# Shaping a nanobody against a GLPGLI family protein

The target is a GLPGLI family protein from Flavobacteriaceae, possibly a single domain of it.

Target sequence: MKSVFFPLLLFISTSIAAQINKGAFDDYIYFINQNRPTYEGVEGTPYLSESFTPAMIDNFKDVVYIKFNAFADNIEFKKPDDDVAILSMEKDYRFKLLDGQNTQYEIHDYINAKGATKRTFFKKIGGGEDFTLFLKHNVKYTPKKMATSGFEQNQPAKFTKIRDTYYIGQPKEDYTNLVAIPSRKKEISTFFDKKSKTMLQFIKKEKLKLDNEDDLVKIFKFYWSED

Starting nanobody: QVQLQESGGGLVQAGGSLRLSCAVSGSIFYPYIFGWYRQAPGKQREFVASIIGDDRTNYRDSVKGRFTISRDNAKNTVYLQMNSLKPEDTAVYYCNAQPLLLPKDAESYRYWGQGTQVTVSS

A model of the two together, with the target as the first chain:
């Protein structure tokens, strides 16, 4: 006689500590009940918006209210009881903001500048059949600085929004790892490997800018062309 | 162009350890997938390990738990730590690089080192 209790007991014993902080809404919106960081005494903000934004998450039936934290690389959401939780990053959630602009965000793995694989949210920009261009928002935290001489004043801790960075994903690779686009012309030419001469000639001839979204789309459409 | 140079091969007793190195020159690491392959005499070249970034790894089943791939971006070097070596691990070991963003002519973008011999005696 098979006992259903053996599997349940194993799940209970192995997941007791994990389930203290975890939950799910309608078995689709998975979250972590964790103390939110407070940023008291810190200048600036880590959030893309200081207010919760209504969004559709994939095909989920209800509007969800979310807040993107670009420093912690997480997403806060408002539960039905008005408590705030942190959305689990384990699912590949896609967001359509109800902002009149149809702004879209997606959760993806990426390789950061230090070569580590990380996972965060990205603004979806667009692309072509062979690629999608994404934008990562960046926020720098500067700790409180105490004066070290009589000629300085104490500086409060501060969040500073710094330049966004562009990433590329490949639909045919199911976006498994987004890759940073270098911002310097020298670095972007080595990015193209054997195509570097042709790509630099194209960029120069068409007077394309590496900090312009439409121009980046043109550059990468040309990269995947037959030329 | 990416150029790859292996080192660290040699003769070792069964149960011993070796660390292979792959020096990467020409281009920076980015955005490549790095891997190790091996070929014994009279056999086809076979996959051993791969790494994306600095921590996303994959291994041939027969080497899991014994071999570890890693990279040091500051030294532009990929490593294969081989422990608990067996005579069947005897082969020429090749470093491989492949772009993470695959162009339509992907085969012309697979780069190989010259190989380093690993011999495991019983």
């Amino acid at each position: 006689m098979k006992s259903v209790f053996f599997p349940l007991l194993l799940f209970i014993s192995t997941s007791i500590a994990a389930q203290i902080n975890k939950g799910a809404f309608d078995d689709y919106i998975y979250f972590i009940n964790q103390n939110r960081p407070t940023y008291e005494g810190v200048e600036g903000t880590p959030y893309l918006s200081e207010s919760f934004t209504p969004a559709m998450i994939d095909n989920f039936k209800d509007v969800v209210y979310i807040k993107f934290n670009a420093f912690a690389d997480n997403i806060e959401f408002k539960k039905p009881d008005d408590d705030v939780a942190i959305l689990s990053m384990e699912k590949d959630y896609r967001f359509k903001l109800l902002d009149g602009q149809n702004t879209q965000y997606e959760i993806h793995d990426y390789i950061n500048a230090k070569g580590a694989t990380k996972r965060t949210f990205f603004k979806k920009i667009g692309g072509g059949e062979d690629f999608t261009l994404f934008l990562k928002h960046n926020v720098k935290y500067t700790p409180k600085k105490m004066a070290t001489s009589g000629f300085e004043q104490n500086q409060p801790a501060k969040f500073t929004k710094i330049r966004d960075t562009y990433y590329i994903g490949q639909p045919k690779e199911d976006y498994t790892n987004l890759v940073a686009i270098p911002s310097r012309k020298k670095e972007i030419s080595t990015f193209f490997d054997k195509k570097s001469k042709t790509m630099l000639q194209f960029i120069k001839k068409e007077k394309l800018k590496l900090d312009n979204e439409d121009d980046l789309v043109k550059i990468f459409k040309f990269y995947w062309s037959e030329d | 162009q990416v150029q790859l140079q292996e080192s660290g091969g040699g003769l070792v007793q069964a149960g011993g350890s070796l660390r292979l190195s792959c020096a990467v020159s020409g281009s920076i690491f980015y955005p490549y997938i790095f891997g190790w392959y091996r070929q014994a005499p009279g056999k086809q070249r076979e996959f051993v390990a791969s790494i994306i970034g600095d921590d996303r790894t994959n291994y041939r089943d027969s080497v899991k738990g014994r071999f570890t791939i890693s990279r040091d971006n500051a030294k532009n070097t990929v490593y294969l730590q081989m422990n608990s070596l067996k005579p069947e691990d005897t082969a020429v070991y090749y470093c491989n690089a492949q772009p993470l963003l695959l162009p339509k002519d992907a085969e012309s973008y697979r780069y190989w080192g010259q190989g380093t011999q690993v011999t495991v005696s019983s």

The site spans target strand residues I111, T117 and V179, helical aromatics F191 and W224, and loop residues Q170, D193 and K194. Numbering runs sequentially along each chain, without an antibody scheme. All structures and outcomes here are computed, and none has been measured. Each mutant is made from, and compared with, the working design, meaning the best so far.

## Contacts across the binder's loops

Does L100E/L102F/Y111E bring a gain, a loss or no change?

Result: A large predicted loss, with no reliable placement on the target. In the binder's CDR3, L100 lies against target V179, L102's backbone hydrogen-bonds to target Q170 and W224, and Y111 bonds to target D193. Glutamate plausibly suits neither a greasy neighbor nor an acidic one, though no mutation is isolated.

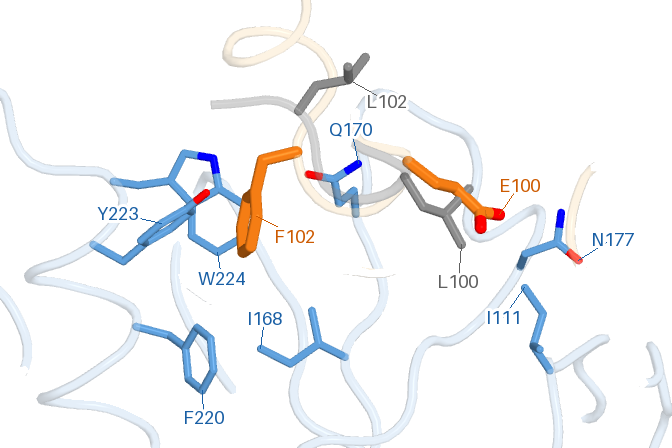
L100E and L102F overlaid on the earlier pose near target Q170 and W224, with old side chains gray, new ones orange and target residues blue. In every panel, a dashed line is a polar contact in that particular model; only those that persist from model to model count as bonds in the text.

Is G53L worth pursuing for binding?

Result: No, it is predicted to bind worse. The binder's G53, in CDR2, just grazes target I111 and G115. With leucine the model finds no dependable pose, suggesting little room for a side chain.

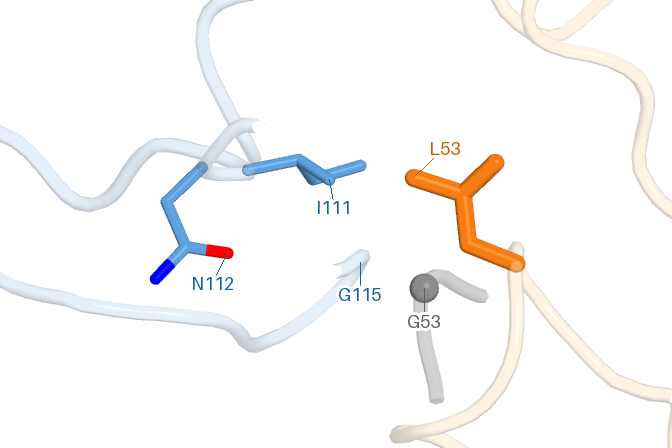
G53L beside target I111, N112 and G115.

Does Y30W/S108Q raise, lower or preserve binding?

Result: It roughly preserves predicted binding, and is not adopted. In CDR1, tryptophan keeps tyrosine's contact with target F191 but loses target P182 and the hydrogen bond to target A180. Binder Q108 retains the bond to target K194, which needs only backbone, while binder L100 loses its bond to target Q170.

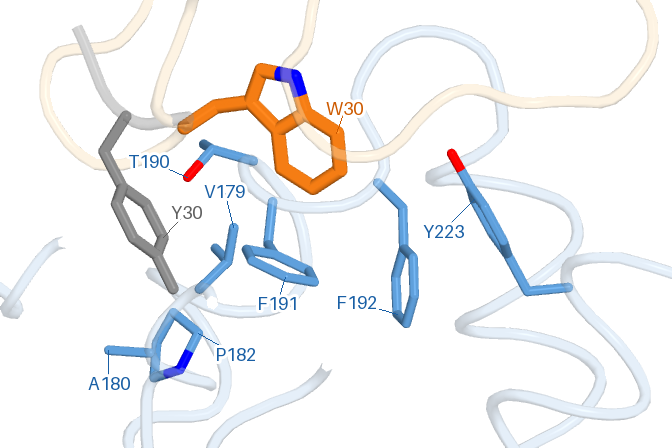
Y30W near target A180, P182 and F191.

Gain, loss or no change from I52S/D54F/Y111E?

Result: A large predicted loss, leaving the pose uncertain. Binder I52 rests on target I111, and binder D54 pairs backbone to backbone with target G115. Serine offers less nonpolar surface, phenylalanine may crowd this edge, and glutamate again risks repelling target D193. Any could contribute.

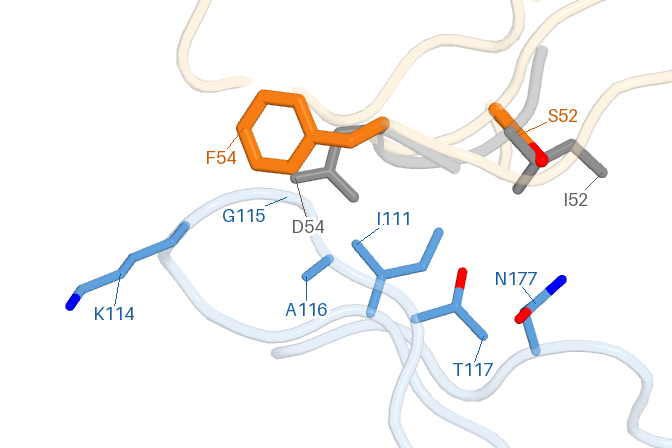
I52S and D54F near target I111, G115 and A116.

## CDR3 along target Q170 and K194

Is L102I/S108W/Y109D worth taking further?

Result: No, predicted binding is far worse, and no convincing complex forms. Binder L102 and S108 bond through their backbones, while binder Y109 lies against target D193 and K194. A bulky tryptophan or an acid near that aspartate could be responsible.

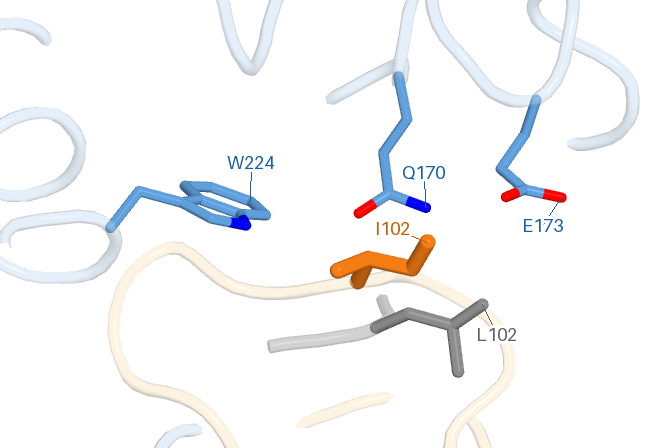
L102I overlaid on the earlier pose near target Q170, E173 and W224.

Does L100Y/L102I strengthen, weaken or preserve binding?

Result: It strengthens predicted binding and becomes the working design. Binder Y100 keeps target V179 and also reaches target I111, as suits a longer, aromatic side chain. Binder I102 keeps its backbone bonds and adds target E173, so isoleucine is acceptable in this combination. Between them, binder L101 trades target Q170 and V179 for the rings of target F220 and Y223.

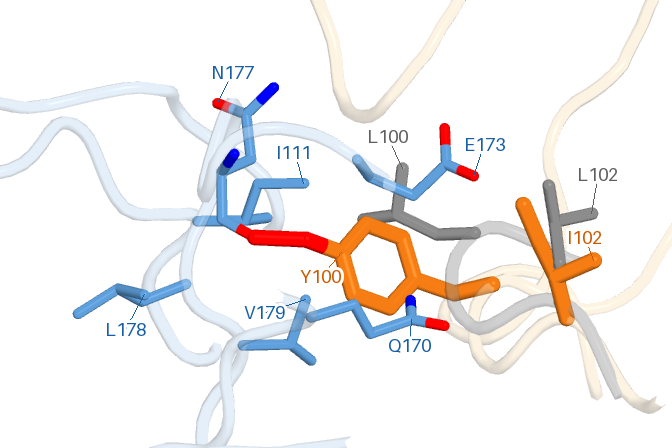
L100Y and L102I near target I111, Q170, E173 and V179.

Is D54E/Y100L/S108T a gain, a loss or no change?

Result: A predicted loss. Binder E54 and T108 keep their backbone bonds, but L100 gives up target I111 and Q170, and binder L101 loses target F220 and Y223. This points toward the tyrosine mattering, without isolating it.

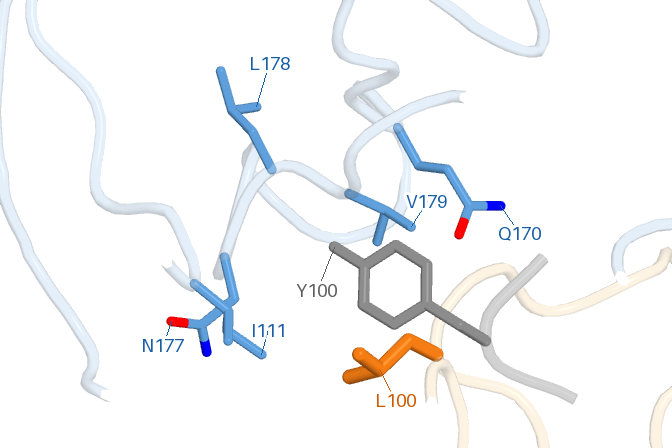
Y100L near target I111, Q170 and V179.

Does S108D/Y109D/Y111W merit pursuing?

Result: No, it is predicted to bind far worse, without a trustworthy pose. These binder positions line target D193, K194 and K195. The lysines might seem to invite acids, but repulsion from the aspartate may prevail. Tryptophan also removes the hydroxyl available for bonding to it.

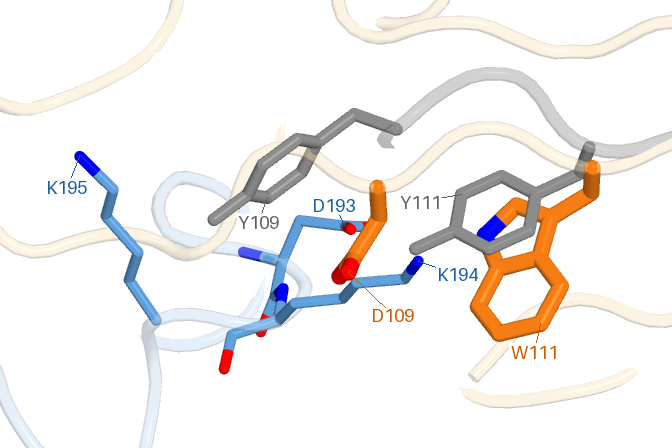
Y109D and Y111W overlaid on the earlier pose near target D193, K194 and K195.

## The flanks of the site

Does Y32Q raise, lower or maintain binding?

Result: It lowers predicted binding. Binder Y32, in CDR1, both touches and hydrogen-bonds to target D193, whereas glutamine makes no lasting contact. Nearby binder I28 and Y30 lose contacts too, so the ring may help position the loop.

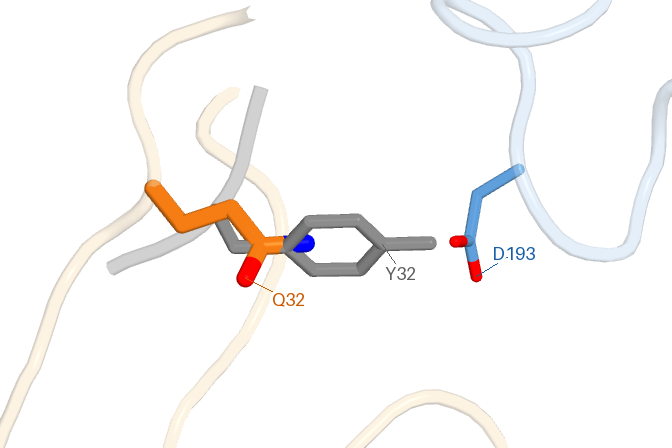
Y32Q beside target D193.

Gain, loss or no change with G53V/R56Q?

Result: A large predicted loss, with no settled pose. Binder R56 forms a salt bridge with target D109 and hydrogen bonds with target T176 and N177. Glutamine lacks the charge, and valine may crowd the glycine's position, as leucine seemed to. Their shares cannot be separated.

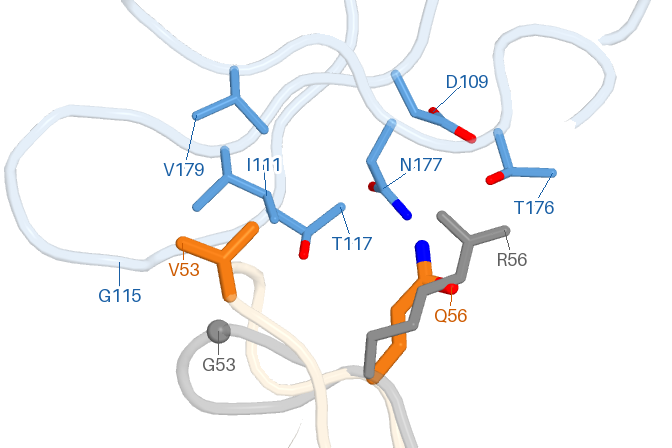
G53V and R56Q overlaid on the earlier pose near target D109, I111, G115 and N177.

Is P31L/K104R/Y111H worth pursuing?

Result: Yes, it is predicted to bind better and becomes the working design. Binder L31 settles against target P182, T190 and F191, where proline made only glancing contact. Binder R104 keeps lysine's hold on target W224 and adds a salt bridge to target D130 and a backbone bond to target D227, despite the like charge of target K172 nearby. Binder H111 preserves the bond to target D193. Arginine's reach is an appealing explanation, but the credit belongs to the combination.

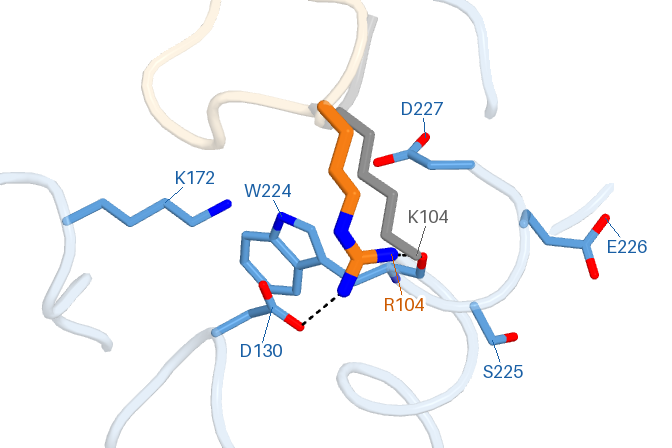
K104R near target D130, K172, W224 and D227.

## CDR3 at the aromatic cluster and its rim

Does L101T raise, lower or preserve binding?

Result: It lowers predicted binding sharply. Binder L101 nestles among target I168, F191, F192, F220, Y223 and W224. Threonine, shorter and more polar, retains only target F191 and W224, probably leaving this hydrophobic pocket underfilled.

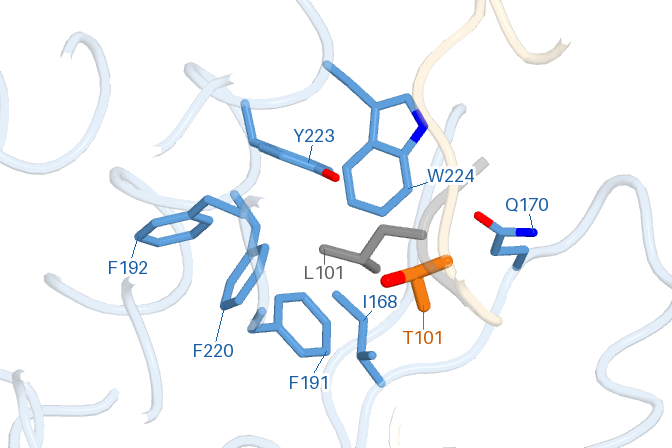
L101T among target I168, F191, F192, F220, Y223 and W224.

Does Y109S give a gain, a loss or no change?

Result: A predicted gain, and it joins the working design. Binder Y109 lies along target D193, K194 and K195, while serine only brushes the aspartate. CDR1 contacts shift toward target K186 and E187, with binder L31 leaving target P182 and F191. The local contacts do not explain the gain, but losing this ring need not be what hurt the Y109D mutants.

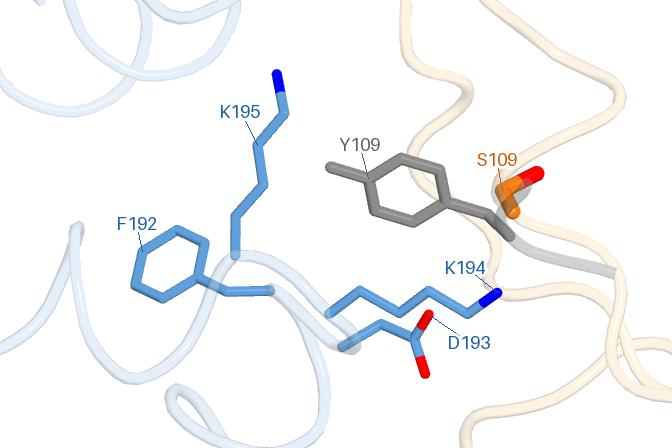
Y109S near target D193, K194 and K195.

## CDR2 at target T117

Is D55G worth pursuing for binding?

Result: No, it is predicted to bind worse. Binder D55 hydrogen-bonds to target T117, and glycine holds no steady contact. The missing bond is the likely cause, perhaps with added loop flexibility.

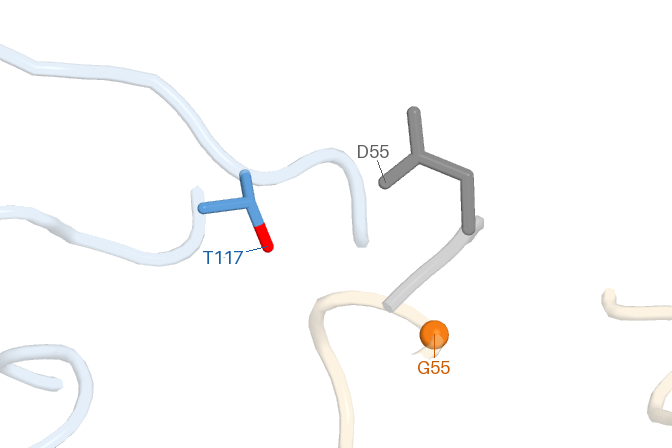
D55G beside target T117.

Does I52L/D55N/R110F raise, lower or preserve binding?

Result: It lowers predicted binding greatly, and the pose becomes unreliable. Binder I52 only skims target I111, T117 and N177, as binder R110 does target K194. Asparagine could in principle still bond to target T117, so the contacts leave this large drop unexplained.

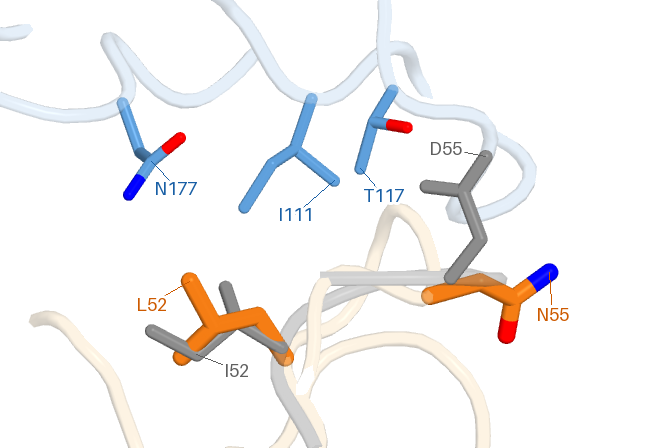
I52L and D55N overlaid on the earlier pose near target I111, T117 and N177.

## What the target wants

The best design carries P31L/L100Y/L102I/K104R/Y109S/Y111H. It has a confidently modelled interface and is predicted to bind far better than the start.

Final sequence: QVQLQESGGGLVQAGGSLRLSCAVSGSIFYLYIFGWYRQAPGKQREFVASIIGDDRTNYRDSVKGRFTISRDNAKNTVYLQMNSLKPEDTAVYYCNAQPYLIPRDAESSRHWGQGTQVTVSS

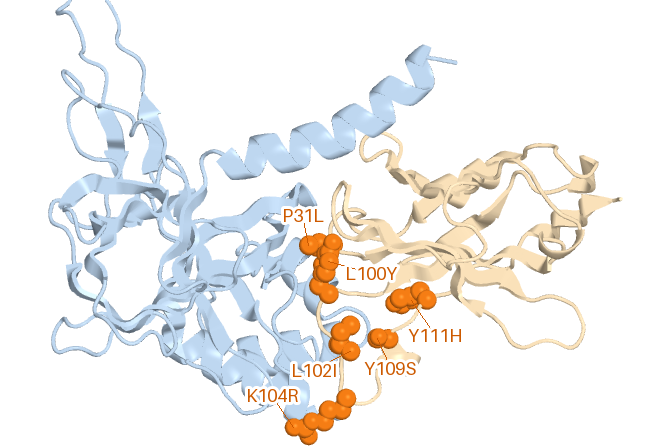
The final complex, with the target pale blue, the binder pale orange and side chains that differ from the start as orange spheres.

The predictions favor a leucine-sized hydrophobic side chain at binder position 101, filling the target's aromatic pocket. Flanking it, binder Y100 spans target I111 and V179, and binder I102 bonds through its backbone to target Q170 and W224. Binder R104 reaches target D130, and binder L31 meets target E187 and T190, though all four are supported only in combinations.

At the edges, the predictions favor hydrogen-bond donors facing target D193, as binder Y32 and H111 provide, and a small, neutral serine at binder 109. In CDR2, they favor keeping binder G53 small, D55 bonded to target T117 and, less certainly, R56 paired with target D109.

They argue against shrinking binder L101, replacing binder Y32 with glutamine or adding bulk at binder 53. Acids at binder 109 or 111 also look risky, although they appear only alongside other mutations.